# Mutating a minibinder against CqsS

The target was the CAI-1 autoinducer sensor kinase/phosphatase CqsS.

Target sequence: MENRKKKILVFDDEKTILDVFTIIFAENGYEVEISETSHDILERVESFQPDLILMDNWIPNIGGIQALKLLRKKEEYKNIPVIYISANSDISALAKKAEADDFIAKPFDLVALENLVGKFLCKN

Starting binder: QKEKEKERRERLKILRKALRYFREFQRQAKKAGNKDAIKKFQKKFERLFFMLVKANRKGKSTEFLRKILSKFKKLLKEFKEFVKKQ

In silico complex, binder last:
């Protein structure tokens, strides 16, 4: 099989949501790694080499905005697409502040999430 | 150890079958025209899926998981009947 699995790194501390993502994305043929913490983003990105990051705004430790600022400062990682996730009504502003490539609000439509992920991973 | 592995495989099978029911709903919903009613059914399917995943994480019995799975089948049947009456 010539196709390499696309890699999704998910930062969220809600365990049921993480299980849902793992099941759905694995069934769609993606490789998935999760993190319940935000301070270790550079270490995880280096080791996993994701093609896409899902970042929850309320991820523990430094939070989603600060985690993405660390990521964007690294030249080798700054172009990794990021989808920002938040229940906050100002999610568009939060995503812009975090320099995310797109966003999705909680509670989210699983179909909409899958389509958005596919937009970033299937365009090449 | 063999019994725990068999139970783990059965749990995974239940989760995957639930997802297949959800996928079938999604496929048929694309053909239907009533977007508001479809959103209502979609939220119900998503709630059932989150319930199933949470129950599995909490270590509920496979019998309990199968009860939730049966609700997926019933909900898909309800949706199909709703579409027919449109």
């Amino acid at each position: 099989m010539e196709n390499r699995k696309k890699k999704i790194l998910v930062f969220d501390d809600e365990k049921t949501i993480l299980d849902v993502f793992t099941i759905i994305f694995a069934e769609n043929g993606y490789e998935v790694e999760i993190s319940e913490t935000s301070h270790d983003i550079l270490e995880r990105v280096e080791s996993f080499q994701p093609d896409l990051i899902l970042m929850d705004n309320w991820i523990p430790n430094i939070g989603g905005i600060q985690a993405l600022k660390l990521l964007r400062k690294k030249e080798e990682y700054k172009n990794i697409p990021v989808i920002y996730i938040s229940a906050n009504s100002d999610i568009s502003a939060l995503a812009k502040k975090a320099e995310a490539d797109d966003f999705i609000a909680k509670p989210f439509d699983l179909v909409a999430l899958e389509n958005l992920v596919g937009k970033f991973l299937c365009k090449n | 150890q063999k019994e725990k592995e068999k139970e783990r495989r059965e749990r995974l099978k239940i989760l995957r079958k639930a997802l297949r029911y959800f996928r079938e709903f999604q496929r048929q919903a694309k053909k239907a025209g009533n977007k508001d009613a479809i959103k209502k059914f979609q939220k119900k399917f998503e709630r059932l899926f989150f319930m199933l995943v949470k129950a599995n994480r909490k270590g509920k019995s496979t019998e309990f998981l199968r009860k939730i799975l049966s609700k997926f089948k019933k909900l898909l049947k309800e949706f199909k009947e709703f579409v027919k009456k449109q």

All structures and effects below were computed by comparing predicted complexes, and none was measured.

## Trial 1: F50→V

Binder F50, on helix 2, lay against target I17 and V20. Replacing it with valine lowered predicted affinity. The variant could not be placed reliably on the target, which suggests that the large ring helped anchor the starting design.

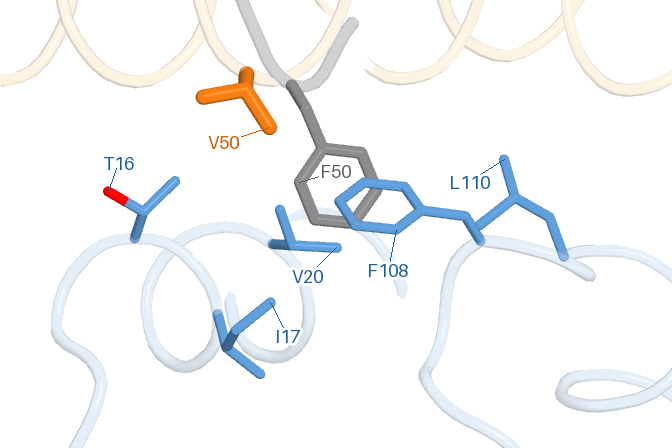
F50→V near target I17 and V20, with the old side chain gray, the new one orange and target residues blue. These views use one predicted model apiece and draw its polar contacts as dashes; some don't hold up in repeat predictions, and the text doesn't count them.

## Trial 2: V53→Y

Further along helix 2, binder V53 sat among target T16, D19 and V20. Tyrosine caused a large predicted loss. The binding position again became uncertain, probably because the ring was too bulky for a site that suited valine.

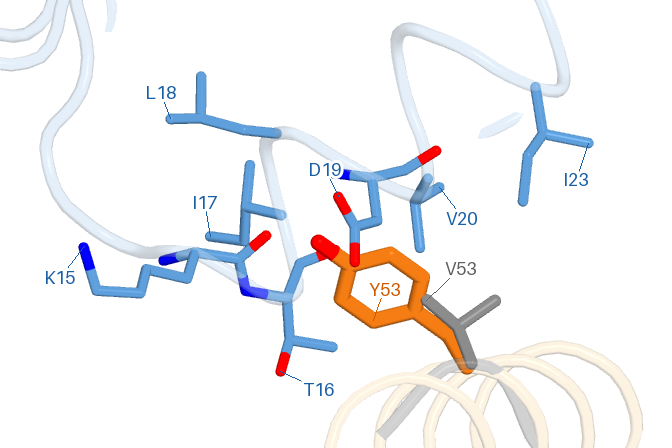
V53→Y near target T16, D19 and V20, with the variant overlaid on the parent's pose.

## Trial 3: R23→F

On helix 1, binder R23 formed a hydrogen bond with target N28 and a salt bridge with E114. With phenylalanine, the design ranked about the same and was not kept. It docked differently, with the ring against target F21 and F108, so new nonpolar contacts may have offset the lost polar ones.

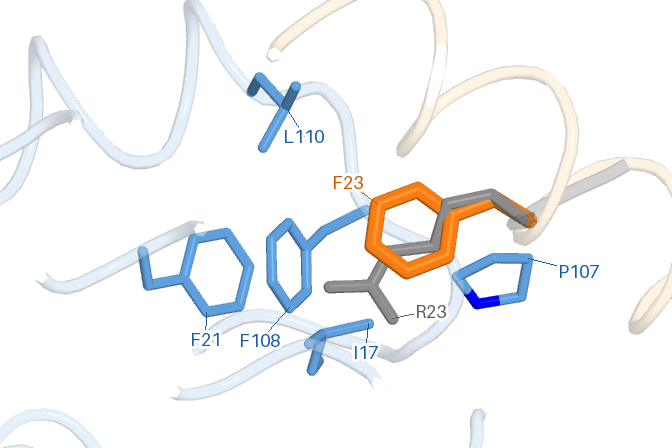
R23→F near target F21 and F108, with the parent overlaid on the variant's pose.

## Trial 4: E46→Y

Binder E46, on helix 2, touched target D109 and L110 and hydrogen-bonded to the L110 backbone, but its negative charge lay close to that of D109. Tyrosine produced a large predicted gain, and this variant became the parent.

The ring rested on target loop residues P107 and F108. On helix 1, binder L15, R16 and L19 gained contacts with target I23, E27 and L110, respectively, while binder F49 lost target I24. The mutation probably both relieved charge repulsion and covered a nonpolar patch.

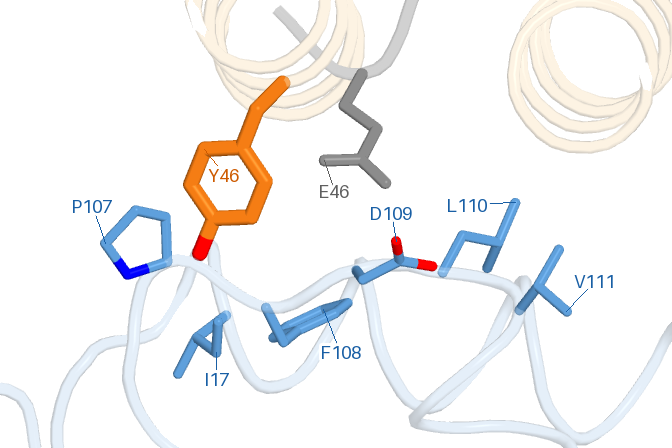
E46→Y beside target P107, F108, D109 and L110.

## Trial 5: F22→L

Binder F22, on helix 1, leaned against target L110. The modelled interaction got weaker with leucine. The new residue still reached L110, but binder L19 no longer did, suggesting that a larger side chain held this hydrophobic cluster together better.

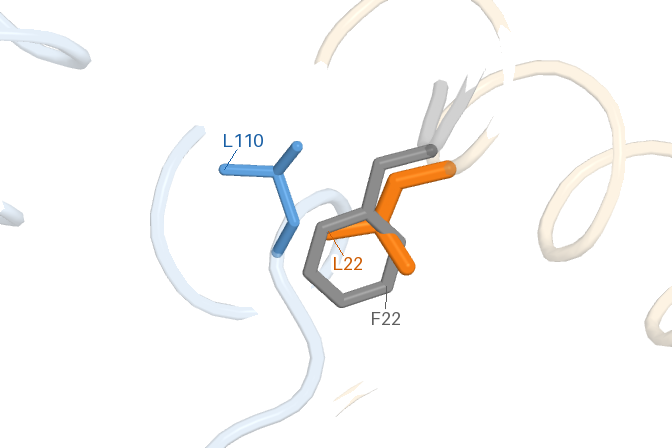
F22→L beside target L110.

## Trial 6: L19→I

Binder L19, on helix 1, touched target I24, E27 and L110. Its isomer isoleucine sharply decreased predicted affinity. The new side chain met target I23 and I24 instead. Other contacts formed nearby, but binder Q26 lost target V111 and binder V53 lost target I23. Isoleucine branches closer to the backbone, which may have changed how the helix sat.

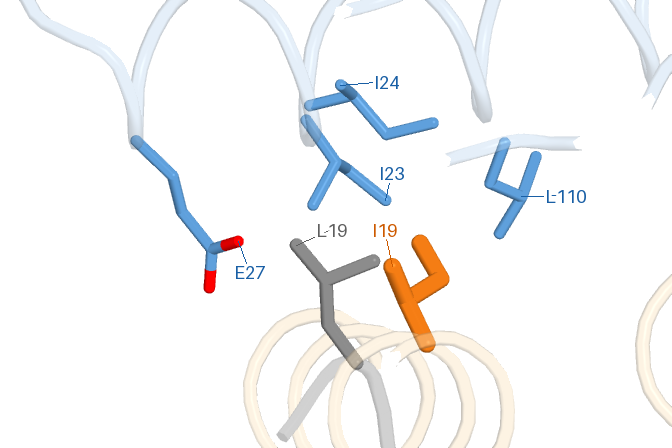
L19→I among target I23, I24, E27 and L110.

## Trial 7: Q42→N

In the parent, binder Q42 on helix 2 only grazed target F108 and D109. Asparagine ranked better and was carried forward. It touched D109 and hydrogen-bonded to the F108 backbone, so the shorter side chain apparently put its amide at a more suitable distance from the loop.

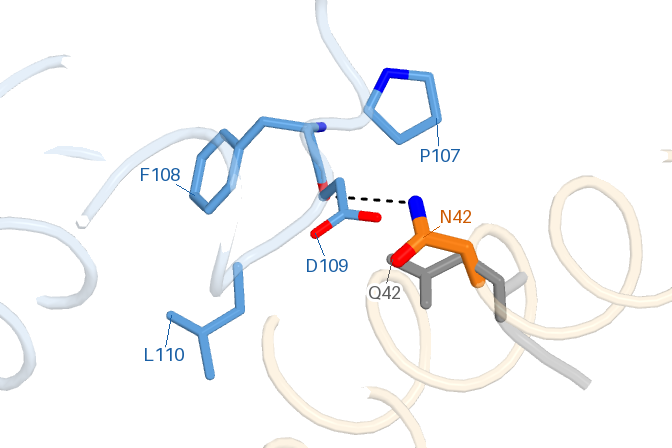
Q42→N beside target F108 and D109.

## Trial 8: R16→N

Binder R16, on helix 1, lay along target E27 and formed a salt bridge with it. Predicted affinity was lower with asparagine. This residue only brushed target I23 and E27, and a new salt bridge from binder R23 to E27 evidently did not compensate. The small polar side chain probably covered too little of the surface.

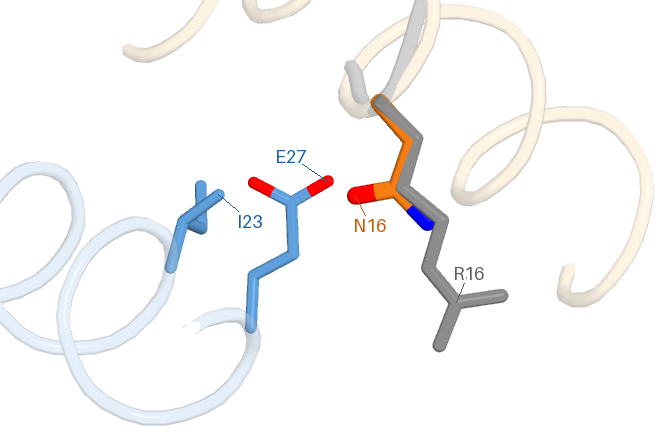
R16→N near target I23 and E27.

## Trial 9: F22→W

Binder F22, which contacted target L110, was next changed to tryptophan. Predicted affinity increased, and the variant became the parent.

The larger ring spanned target F108 and L110, and binder R23 also came to touch L110. The added nonpolar contact presumably outweighed a new close approach between the positive charges of binder R57 and target K15. Leucine, phenylalanine and tryptophan thus ranked in order of size here.

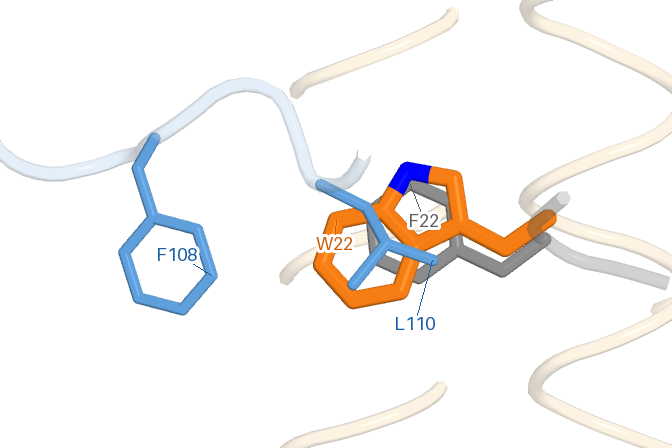
F22→W beside target F108 and L110.

## Trial 10: K54→E

Binder K54, on helix 2, made only glancing contact with target T16. Reversing its charge left predicted affinity essentially unchanged, and the parent was retained. Glutamate settled against T16. Binder R57 hydrogen-bonded to T16 and left target K15, but gave up its salt bridge with target D19. These effects may have cancelled out.

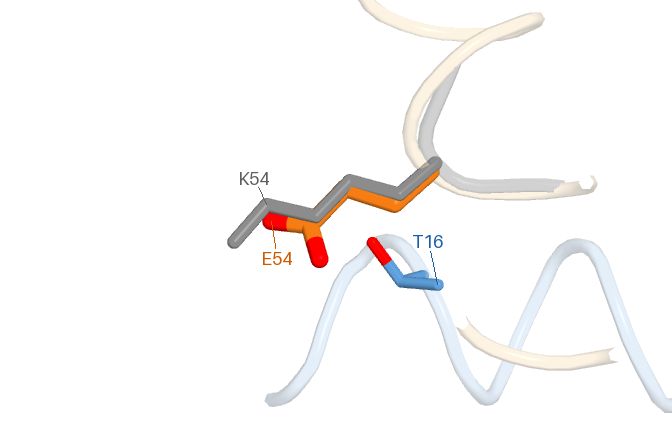
K54→E beside target T16.

## Trial 11: R16→L

Binder R16, the salt-bridge partner of target E27, was replaced by leucine. The modelled interaction was about as strong as before, and the mutation was not kept. Leucine still lay against E27, while binder F49 lost target I24. Taken with the asparagine result, this suggests that covering E27 mattered more than pairing with its charge.

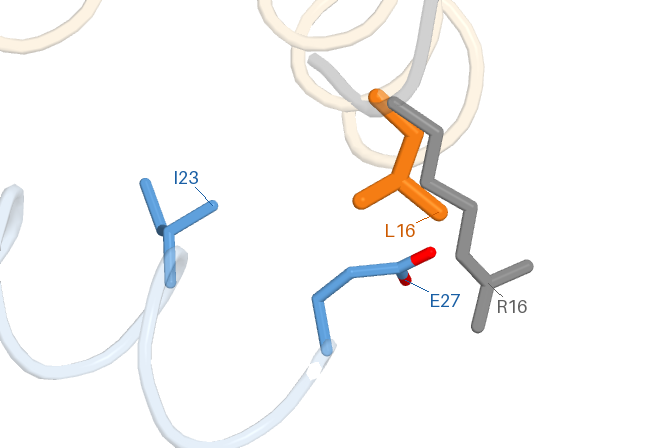
R16→L near target I23 and E27.

## Trial 12: K54→D

Binder K54, at the edge of target T16, was changed to aspartate. The variant ranked level with the parent, which stayed in place. Aspartate touched T16 and hydrogen-bonded to it, but binder R57 rearranged as it had with glutamate. Either acid may have drawn the arginine away from target D19, trading one interaction for another.

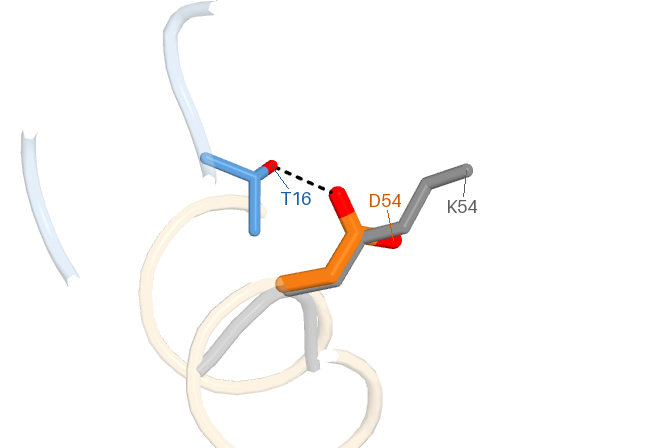
K54→D beside target T16.

## Trial 13: L76→R

Binder L76, on helix 3, had no consistent contact with the target. Arginine brought no clear predicted gain or loss and was not adopted. It also stayed away from the interface. Binder N42 gained a hydrogen bond to target D109 and binder F49 lost target I24, shifts with no evident link to this position.

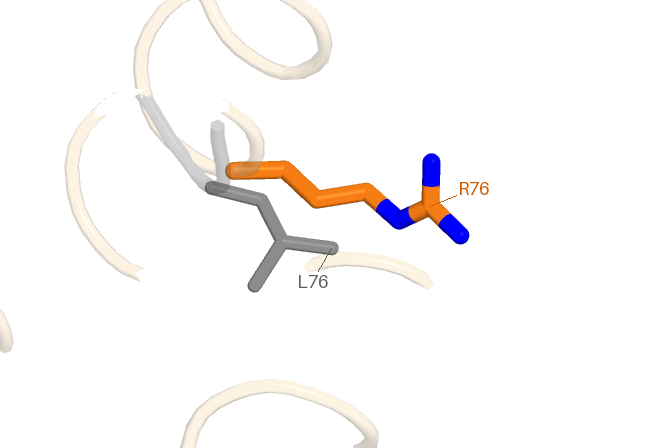
L76→R, with no target residue close enough to draw.

## Trial 14: Y46→S

Binder Y46 covered target P107 and F108. Serine weakened the modelled interaction. It scarcely reached either residue, although it was uncharged like tyrosine. The benefit of Y46 therefore probably came from the ring itself as well as any relief of repulsion.

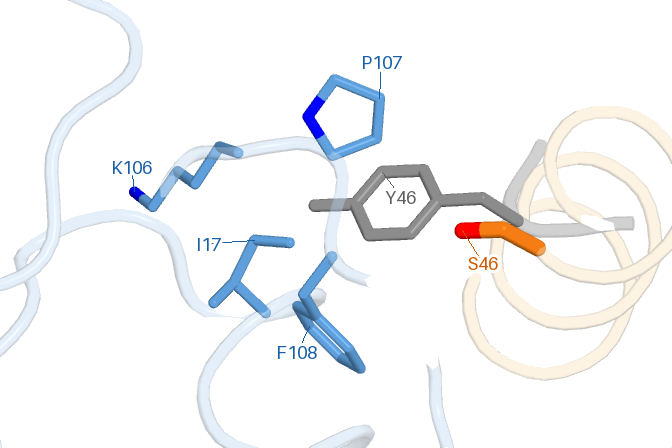
Y46→S beside target P107 and F108.

## Trial 15: K2→S

Binder K2, at the start of helix 1, made no lasting contact with the target. Predicted affinity held steady with serine, and the parent was unchanged. Serine found no partner either, as expected for a position outside the interface.

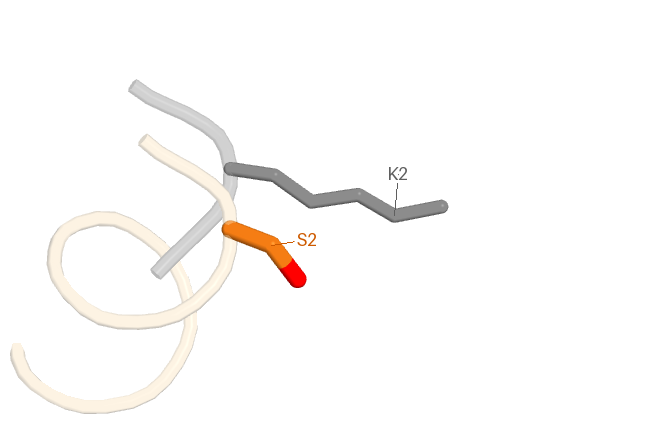
K2→S, with no target residue within drawing range.

## Trial 16: F50→V

The first mutation was repeated in the current parent, where binder F50 touched target E14 and T16. This time the ranking hardly moved, and the mutation was not kept. Valine contacted target I17. The ring no longer occupied its original site on I17 and V20, and the mutations accumulated since then may have made it less necessary as an anchor.

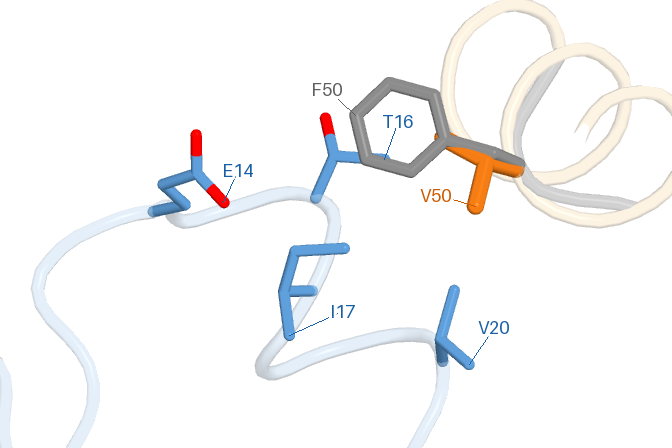
F50→V among target E14, T16, I17 and V20.

## Trial 17: L19→A

Binder L19 still bridged target I24, E27 and L110. Trimming it to alanine gave a predicted loss. Alanine made only marginal contact with I24 and L110. Binder R23 took over the salt bridge to target E27 from R16, and binder F50 moved from target E14 to V20. Since isoleucine had also ranked worse, this site seemed to need both the size and the shape of leucine.

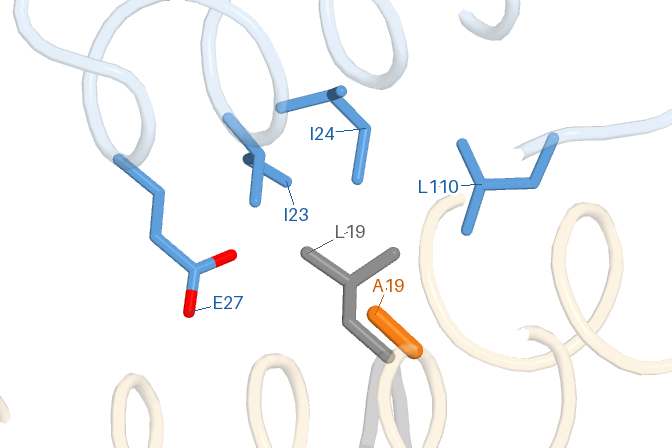
L19→A among target I24, E27 and L110.

## The final design

The best design was the parent established in trial 9, carrying F22→W/Q42→N/E46→Y. It ranked far better than the starting binder, and its interface was predicted with confidence.

Final binder: QKEKEKERRERLKILRKALRYWREFQRQAKKAGNKDAIKKFNKKFYRLFFMLVKANRKGKSTEFLRKILSKFKKLLKEFKEFVKKQ

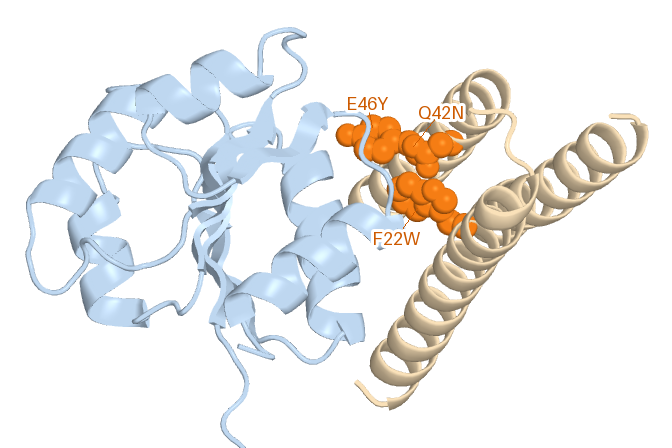
The final complex, with the target pale blue, the binder pale orange and the mutated side chains as orange spheres.

## What the predictions favor against CqsS

The predictions favored aromatic coverage of target P107, F108 and L110, supplied by binder Y46 and W22, together with a short amide at binder position 42 to hydrogen-bond to the F108 backbone. Smaller residues at binder positions 22 and 46 ranked worse, as did the original glutamate at 46, close to target D109.

Along the target helix from T16 to E27, fit appeared to matter more than bulk. The predictions preferred leucine at binder position 19 to isoleucine or alanine, and valine at 53 to tyrosine. Binder position 16 accepted arginine or leucine against target E27 but did worse with asparagine. Phenylalanine at binder position 50 mattered in the starting design and could later give way to valine.

Binder Q26, F49 and R57 also contacted the target but were never mutated, so their preferences remained unknown. Phenylalanine at binder position 23, acids at 54 and mutations away from the interface offered no predicted advantage.